A tyrosine in a surface loop was the most distinctive residue of this binding site, with several binder side chains gathered around its aromatic ring. The target was a YARHG domain-containing protein from Leptotrichia, possibly a single domain of it, and the binder was a 116-residue nanobody. All structures and binding effects described here were computed, and experiments would be needed to confirm them.

Target sequence: MNENSSSTTVNGSNDFNSNLDLNDLHKLINEVNSGDDSSLSNYIKADLRILRNMVFAEKGFRIQKAGLKEYFEQKSWYNPYIDNQNDISLNIKEKRFLKAVQKYEEN

Starting nanobody: EVQLVESGGGLVQAGGSLRLFCAASGFTLDNQLVAWLRQAPGKRREWVALIRKDGSTKYADSVKDRFTISRDNAKNTVSLQMNSLKPEDTAIYFCARHSSSGNPLWGQGTQVTVSS

Here is the predicted structure of the unmutated complex.
């Protein structure tokens, strides 16, 4: 038996990798900014979408898309206060990361 | 060292007023988006108000027309004037600064208690 929780959660399992968190994001940002974005090819598009949105969520942006909203609301660090993406200030490392993620998310 | 410190909290009767201050040390607030959030017992932090770099403001519907956020660059502070207070405004109030340099900077919070 067991694994009871895993079989009862099959319904949502294809949408997101529930294991991604800030440590994963920060490691990948550092790798991309060291000139190596190749590990992004190991992530499915749904995970890349989580990582892209996590950059904004960590900075206080309110994520409103269903599924993603619930994902980030489970995170203790998620305290959103900005509703307009134009109010989010990104540094160069974050911008490079987002560009790299977009490359792998679109291809 | 860089920090935000909230002050001005306390006990006030319903219908009363209170003014909170968010003071920055180690950096200036005059180029930064600052927000007030609050956390009532048993709830997550909720956004209350923000003031942008250009001075424009935005408020949560629950506090609109009762609260006013403002910036004082000479004192390096952001304040929240709270009027017509209700028991449901009871919470710990936090200020947060948004910047490109990393995660938002948070203060430690100041307690506001509104008695009926």
């Amino acid at each position: 038996m067991n694994e009871n929780s895993s079989s009862t959660t099959v319904n949502g399992s294809n949408d997101f990798n529930s294991n991604l968190d800030l440590n994963d994001l920060h490691k990948l940002i550092n790798e991309v900014n060291s000139g190596d974005d190749s590990s992004l090819s190991n992530y499915i598009k749904a995970d890349l979408r989580i990582l892209r949105n996590m950059v904004f969520a960590e900075k206080g942006f309110r994520i409103q898309k269903a599924g993603l909203k619930e994902y980030f609301e489970q995170k203790s660090w998620y305290n959103p206060y900005i509703d307009n993406q134009n109010d989010i200030s990104l540094n160069i490392k974050e911008k490079r990361f987002l560009k790299a993620v977009q490359k792998y998310e679109e291809n | 060292e860089v920090q935000l410190v909230e002050s001005g909290g306390g006990l006030v009767q319903a219908g009363g007023s209170l003014r909170l201050f968010c003071a920055a040390s180690g950096f200036t607030l005059d180029n930064q988006l600052v927000a007030w959030l609050r956390q009532a017992p048993g709830k997550r932090r909720e956004w209350v108000a923000l003031i942008r770099k250009d001075g424009s403001t935005k408020y949560a519907d629950s506090v609109k027309d009762r609260f006013t956020i403002s910036r004082d660059n000479a004192k390096n502070t952001v304040s929240l004037q709270m009027n017509s207070l209700k028991p449901e405004d009871t919470a710990i109030y936090f200020c947060a600064r948004h910047s490109s340099s990393g995660n938002p900077l948070w203060g430690q919070g100041t307690q506001v208690t509104v008695s009926s």

Residues are numbered sequentially along each chain, without an antibody numbering scheme. The tyrosine was the target's Tyr81, surrounded in the starting model by the binder's Leu33 and Ala35 from CDR1, Leu37 and Trp47 from the framework, and Pro104 from CDR3. The rest of CDR3 reached the target's helical Glu58 and Lys59 and its loop residues Ile82, Ile88, Ser89 and Asn91. From CDR2, Arg52 and Lys58 formed salt bridges with the target's Asp87 and Asp83, respectively.

Each mutant was made from the best design so far and compared with it. All substitutions were in the binder.

## Mutant 1: Arg97 to His

Changing Arg97 to His in CDR3 was predicted to impair binding. Both side chains only grazed the target's Tyr81, but the binder's Ser100 lost its contact with the target's Ser89. The arginine may have helped to shape CDR3, an indirect role that a shorter, mostly neutral histidine could not fill. Arg97 was retained.

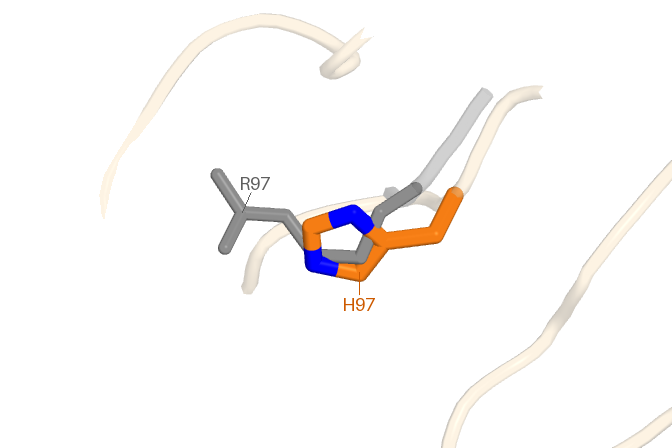
Arg97 to His, with the old side chain in gray and the new one in orange; target residues, blue in the close-ups, are too distant to be drawn here. Only one of the repeated predictions is pictured each time, with dashes for its possible hydrogen bonds; the discussion ignores those that don't recur across predictions.

## Mutant 2: Ala96 to Tyr

Ala96 to Tyr, at the base of CDR3, was predicted to impair binding severely. The alanine had made only marginal contact with the target's Tyr81, and with tyrosine the nanobody could no longer be placed reliably on the target. A second aromatic ring probably needed more room than this spot offered. The mutant was dropped.

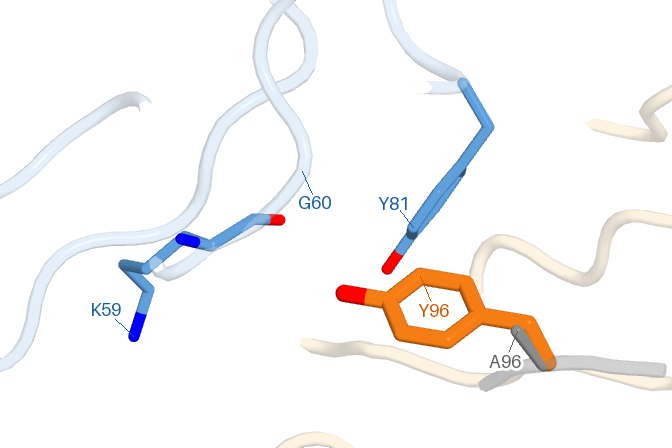
Ala96 to Tyr, laid onto the earlier design's pose, with the target's Lys59, Gly60 and Tyr81.

## Mutant 3: Ala96 to Val

With Ala96 to Val, binding was predicted to improve. Valine rested against the target's Tyr81, which alanine had hardly reached. Its two additional methyl groups plausibly filled a small gap beside the ring, adding nonpolar contact without the bulk of tyrosine. This mutant became the best design so far.

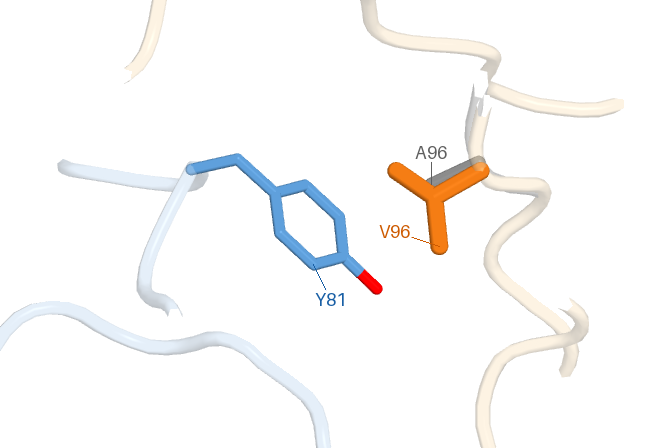
Ala96 to Val beside the target's Tyr81.

## Mutant 4: His98 to Asn and Asn103 to Lys

Two CDR3 substitutions, His98 to Asn and Asn103 to Lys, were together predicted to impair binding. His98 had hydrogen-bonded to the target backbone at Lys59, Asp87 and Ser89 while lying against Lys59, Ile82 and Ile88. The smaller asparagine made only glancing contacts.

Lys103 still touched the target's Glu58, but it lost the hydrogen bond that Asn103 had made and formed no salt bridge despite the opposite charges. Either change could have caused the setback, and neither was kept.

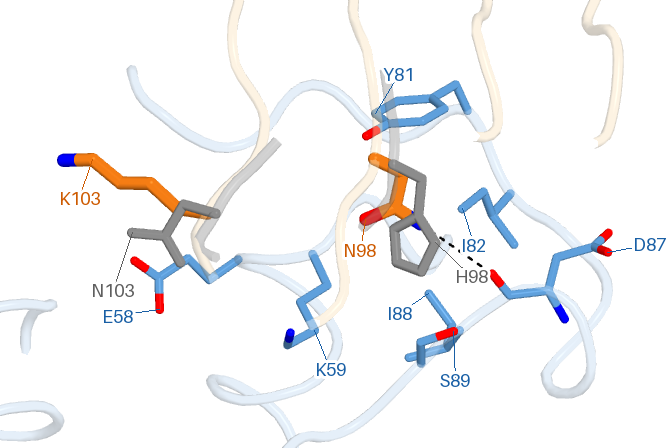
His98 to Asn and Asn103 to Lys, with target residues including Glu58, Lys59, Ile82, Asp87, Ile88 and Ser89.

## Mutant 5: Ser101 to Gly

Ser101 to Gly in CDR3 left predicted binding about the same. Serine had just brushed the target's Asn91, whereas the glycine backbone hydrogen-bonded to both Ser89 and Asn91.

The neighbors rearranged too. The binder's Ser100 and Asn103 gained hydrogen bonds to the target's Ser89 and Lys59, respectively. Meanwhile Ser99 lost its backbone bond to Lys59, and Ser100 lost its packing with Ser89 and its backbone bond to Asn91. The more flexible loop seemed to have traded one set of contacts for another, and the substitution was not adopted.

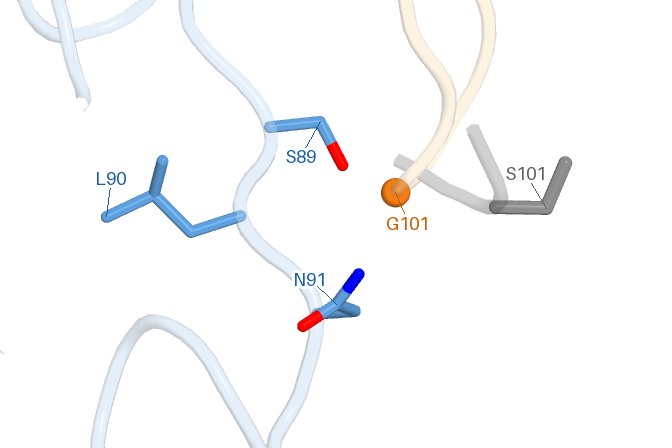
Ser101 to Gly near the target's Ser89, Leu90 and Asn91.

## Mutant 6: Val96 to Asp

The substitution Val96 to Asp was predicted to impair binding greatly. Valine's contact with the target's Tyr81 gave way to a model with no dependable binding arrangement. Aspartate is close to valine in size, so polarity was the likelier problem: burying a carboxylate without a compensating partner is costly. Val96 stayed.

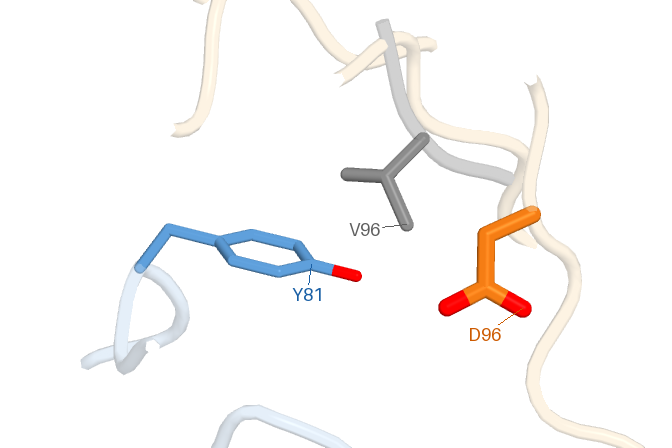
Val96 to Asp next to the target's Tyr81.

## Mutant 7: Ser100 to Tyr and Pro104 to Trp

Combining Ser100 to Tyr with Pro104 to Trp in CDR3 was predicted to impair binding drastically. Ser100 had touched the target's Ser89 and bonded through its backbone to Asn91, while Pro104 had nestled against Lys59 and Tyr81. No trustworthy complex emerged for the mutant. The large rings may have crowded the interface, or the loop may have needed proline's rigidity, but the two substitutions could not be judged separately. Both were discarded.

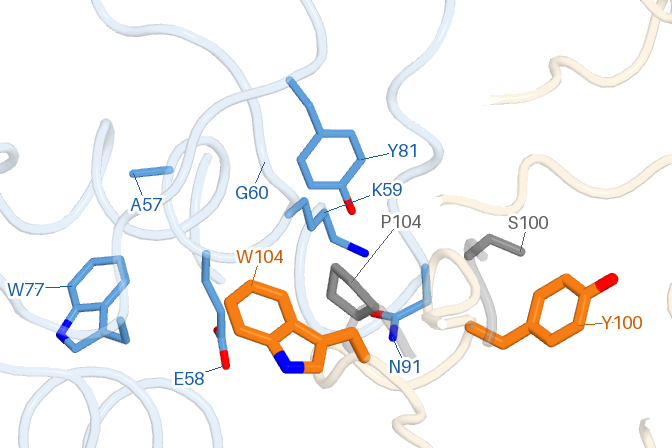
Ser100 to Tyr and Pro104 to Trp, with target residues including Glu58, Lys59, Trp77, Tyr81 and Asn91.

## Mutant 8: Leu33 to Ile

In CDR1, Leu33 to Ile was predicted to impair binding. Leucine had reached the target's Tyr81, Ile82 and Asp87, but isoleucine kept only Asp87. The binder's Ser99 and Ser100 also lost contacts with the target's Lys59, Ser89 and Asn91. These isomers differ in where they branch, and branching next to the backbone apparently fitted the surface less well. Leu33 was kept.

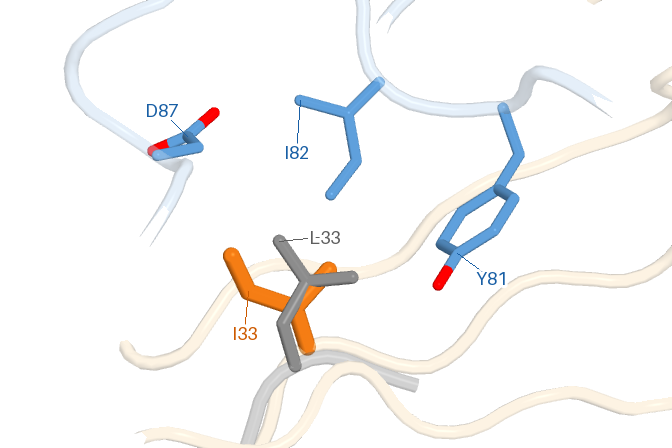
Leu33 to Ile facing the target's Tyr81, Ile82 and Asp87.

## Mutant 9: Leu33 to Phe

Leu33 to Phe was predicted to impair binding sharply. Phenylalanine touched the same target residues as leucine, Tyr81, Ile82 and Asp87, so the contacts did not explain the result. A broad, rigid ring might have strained the fit. Leucine again remained, and the two mutants suggested that shape mattered here beyond simple hydrophobicity.

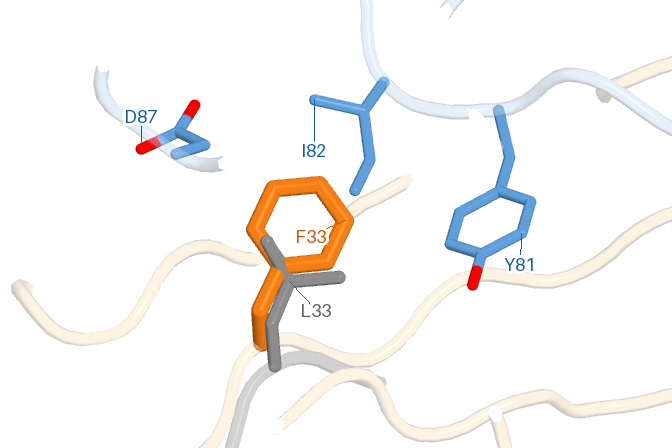
Leu33 to Phe with the target's Tyr81, Ile82 and Asp87.

## Mutant 10: Lys53 to Asp

Reversing a CDR2 charge with Lys53 to Asp was predicted to impair binding heavily. Lysine had been in faint contact with the target's Ser89, and aspartate had no lasting partner. The binder's Ser100 also lost its backbone hydrogen bond to the target's Asn91. These modest changes hardly accounted for so large an effect. The mutant was set aside.

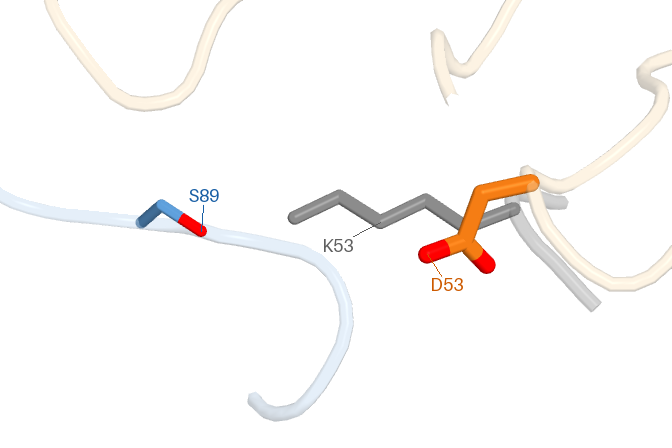
Lys53 to Asp near the target's Ser89.

## Mutant 11: Ser100 to Gly

Predicted binding was essentially unchanged by Ser100 to Gly. This CDR3 position gave up its contact with the target's Ser89, but its backbone still bonded to Asn91 and now also to Lys59. Main-chain hydrogen bonds need no particular side chain, which may explain why the serine was dispensable. With no gain, Ser100 stayed.

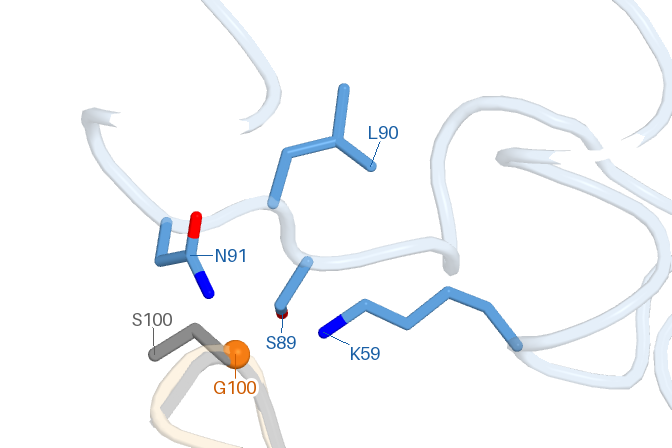
Ser100 to Gly among the target's Lys59, Ser89, Leu90 and Asn91.

## Mutant 12: Asn103 to Pro

Asn103 to Pro in CDR3 was predicted to improve binding. Proline remained against the target's Glu58, although it could not donate asparagine's hydrogen bond. The binder's Ser100 gained a backbone bond to the target's Lys59, while His98 lost its bond to the Asp87 backbone.

Proline restricts backbone rotation, and next to Pro104 it may have held the loop in a shape suited to the target, outweighing the lost bonds. The best design so far now carried Val96 and Pro103.

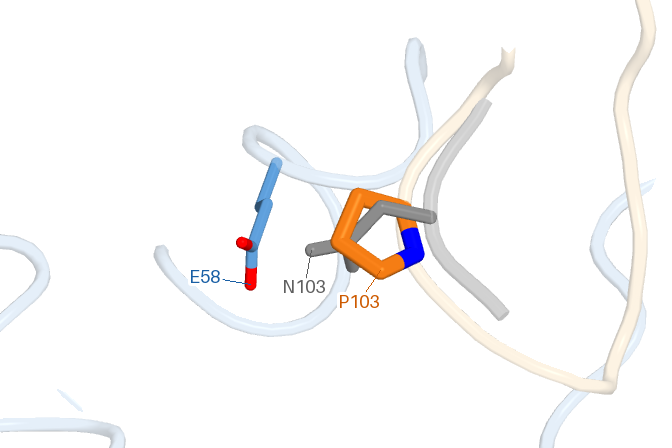
Asn103 to Pro against the target's Glu58.

## Mutant 13: Lys53 to Asp with Pro103 present

Made on this newer design, Lys53 to Asp had little effect on predicted binding. Lysine had by now formed a hydrogen bond to the target's Ser89, and aspartate again found no stable contact. The contacts did not explain why a substitution that had been so damaging was now tolerated. A stiffer CDR3 may have made the interface less sensitive, a reminder that an outcome can depend on the surrounding sequence. Lys53 was retained.

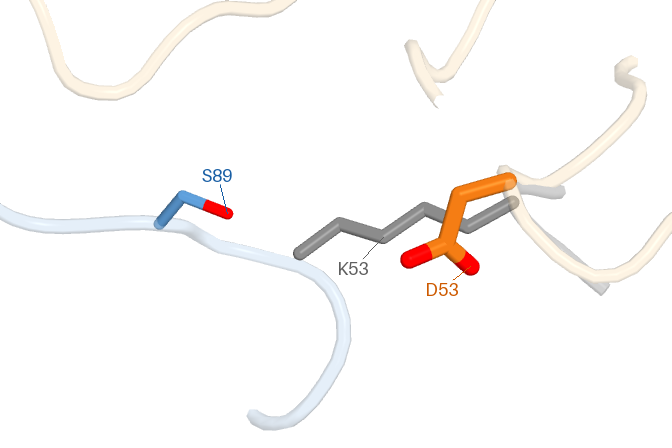
Lys53 to Asp in the Pro103 design, with the target's Ser89.

## Mutant 14: His98 to Asp

His98 to Asp was predicted to impair binding profoundly. Histidine had lain against the target's Lys59, Ile82 and Ile88 and bonded to the backbone of Lys59 and Ser89. Aspartate managed only a hydrogen bond to Ser89. The binder's Ser100 also lost its bond to the target's Lys59, and framework Trp106 lost a contact with Tyr81.

Histidine offers both a flat packing surface and a hydrogen-bond donor, whereas aspartate offers neither and brings a charge close to the isoleucines. Losing the ring could also have contributed to the earlier result with Asn98. His98 stayed.

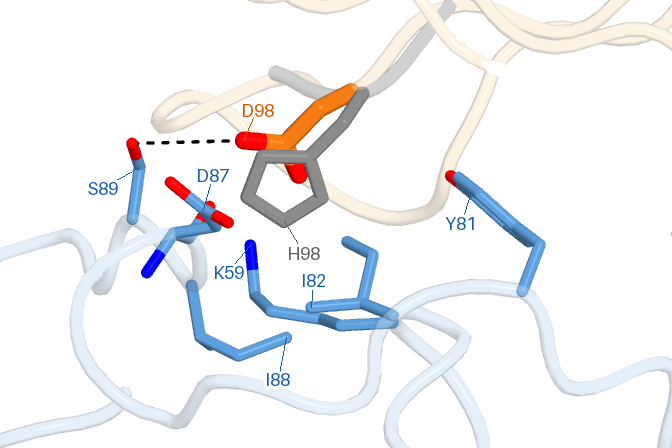
His98 to Asp, with the target's Lys59, Tyr81, Ile82, Asp87, Ile88 and Ser89.

## Mutant 15: Arg52 to Asn

Arg52 to Asn in CDR2 made no appreciable difference to predicted binding. Arginine's packing and salt bridge with the target's Asp87 were replaced by a hydrogen bond to the same residue. The binder's His98 gained contact with the target's Ser89, while Leu33 and Trp106 lost contact with Asp87 and Tyr81, respectively. A neutral donor evidently served Asp87 about as well as a charged one. The substitution was not carried forward.

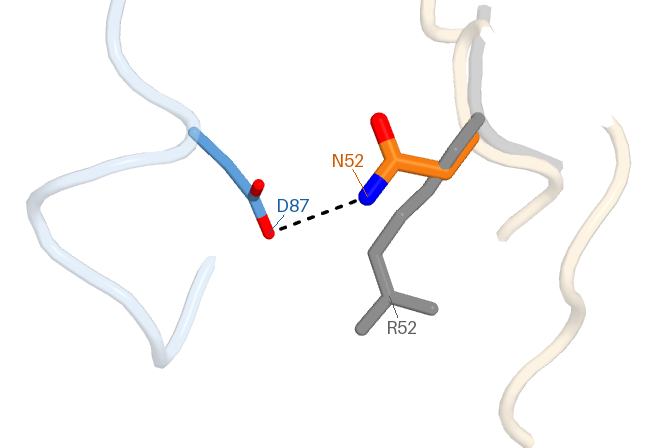
Arg52 to Asn opposite the target's Asp87.

## Mutant 16: Lys58 to His

After Lys58 to His, also in CDR2, binding was predicted to hold steady. The salt bridge to the target's Asp83 disappeared, and histidine made no persistent contact in its place. Surface salt bridges often contribute little because water solvates the separated charges well, and that may have applied here. The best design so far was unchanged.

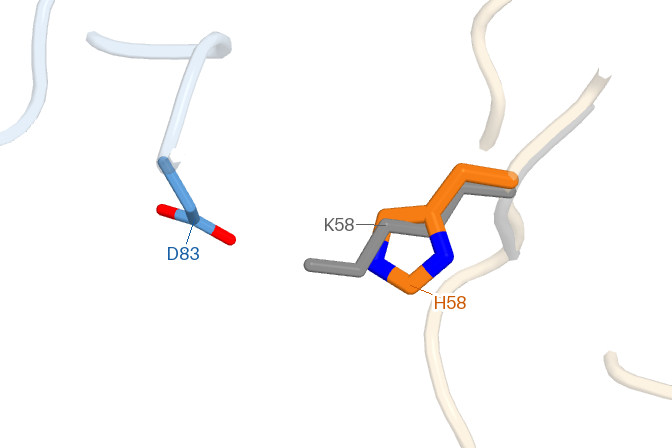
Lys58 to His near the target's Asp83.

## Mutant 17: Lys58 to Ala and Ser101 to Gly

Together, Lys58 to Ala and Ser101 to Gly were predicted to improve binding. Alanine gave up the salt bridge to the target's Asp83, and Gly101 only skimmed Lys59, Asn91 and Glu94. The binder's Gly102 gained a backbone hydrogen bond to the target's Glu94, and Ser100 switched to a backbone-to-backbone bond with Asn91. His98 lost its bond to the target's Lys59 backbone, and Trp106 its contact with Tyr81.

Glycine may have let the loop settle into a better bonding pattern. However, it had been neutral before Pro103 was present, and Ala58 was never tested alone, so neither could take the credit. Both were carried forward.

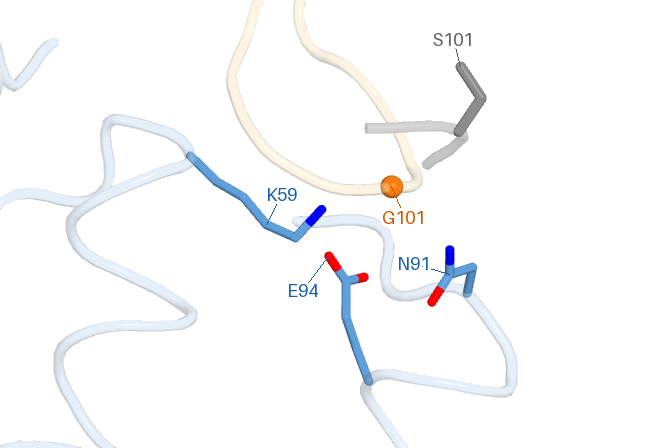
Ser101 to Gly, with the target's Lys59, Asn91 and Glu94.

## Mutant 18: Ser100 to Ala

Ser100 to Ala was predicted to be roughly neutral for binding. Alanine preserved the contact with the target's Ser89 and the backbone hydrogen bonds to Lys59 and Asn91. As with glycine at this position, the main chain appeared to do the important work. Ser100 was left in place.

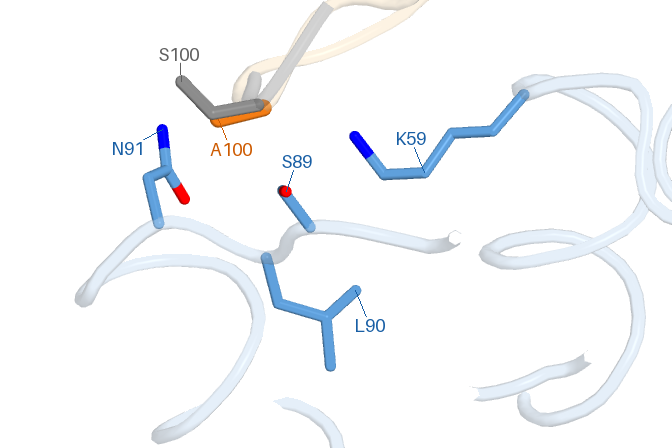
Ser100 to Ala, with the target's Lys59, Ser89, Leu90 and Asn91.

## The final design and the target's preferences

The best design overall was mutant 17, which carried Lys58 to Ala, Ala96 to Val, Ser101 to Gly and Asn103 to Pro. It was predicted to bind far better than the starting nanobody, and its interface was modelled with confidence.

Final nanobody: EVQLVESGGGLVQAGGSLRLFCAASGFTLDNQLVAWLRQAPGKRREWVALIRKDGSTAYADSVKDRFTISRDNAKNTVSLQMNSLKPEDTAIYFCVRHSSGGPPLWGQGTQVTVSS

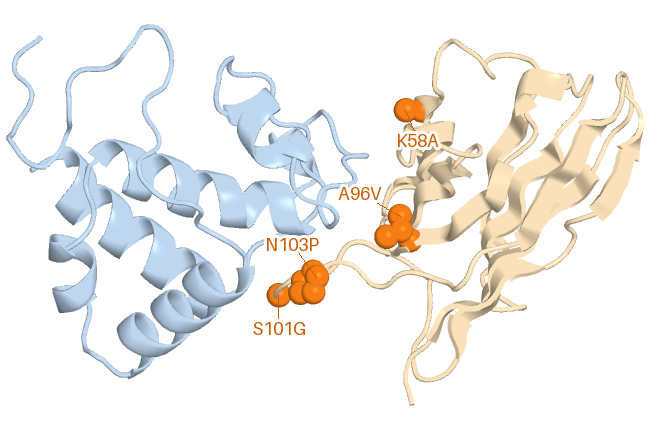
The whole final complex, with the target in pale blue, the binder in pale orange and the side chains that differ from the start as orange spheres.

The predictions favored a closely fitted, nonpolar cradle for the target's Tyr81, formed by the binder's Ala35, Leu37, Trp47, Val96 and Pro104. Position 96 did best with a small branched hydrophobe. Nearby, leucine was preferred at position 33, against the target's Ile82 and Asp87, and histidine at 98, where it combined packing against Lys59, Ile82 and Ile88 with a bond to the Ser89 backbone.

Along the target's Glu58, Lys59, Asn91 and Glu94, the predictions favored a CDR3 that bonded through its backbone, with small residues at 99 to 102 and proline at 103. The salt bridges mattered less: asparagine could serve at binder position 52, and the best design paired Ala58 with Gly101. The framework's Arg45 and Trp106 touched the target's Asn79, and Arg44 bonded to the backbone of Glu73, Lys75 and Tyr78, but their importance went untested.

The changes to avoid, according to the predictions, were tyrosine or aspartate at 96, isoleucine or phenylalanine at 33, histidine at 97, aspartate at 98, and the pairs Asn98 with Lys103 and Tyr100 with Trp104. Aspartate at 53 was a risk that depended on the rest of the design.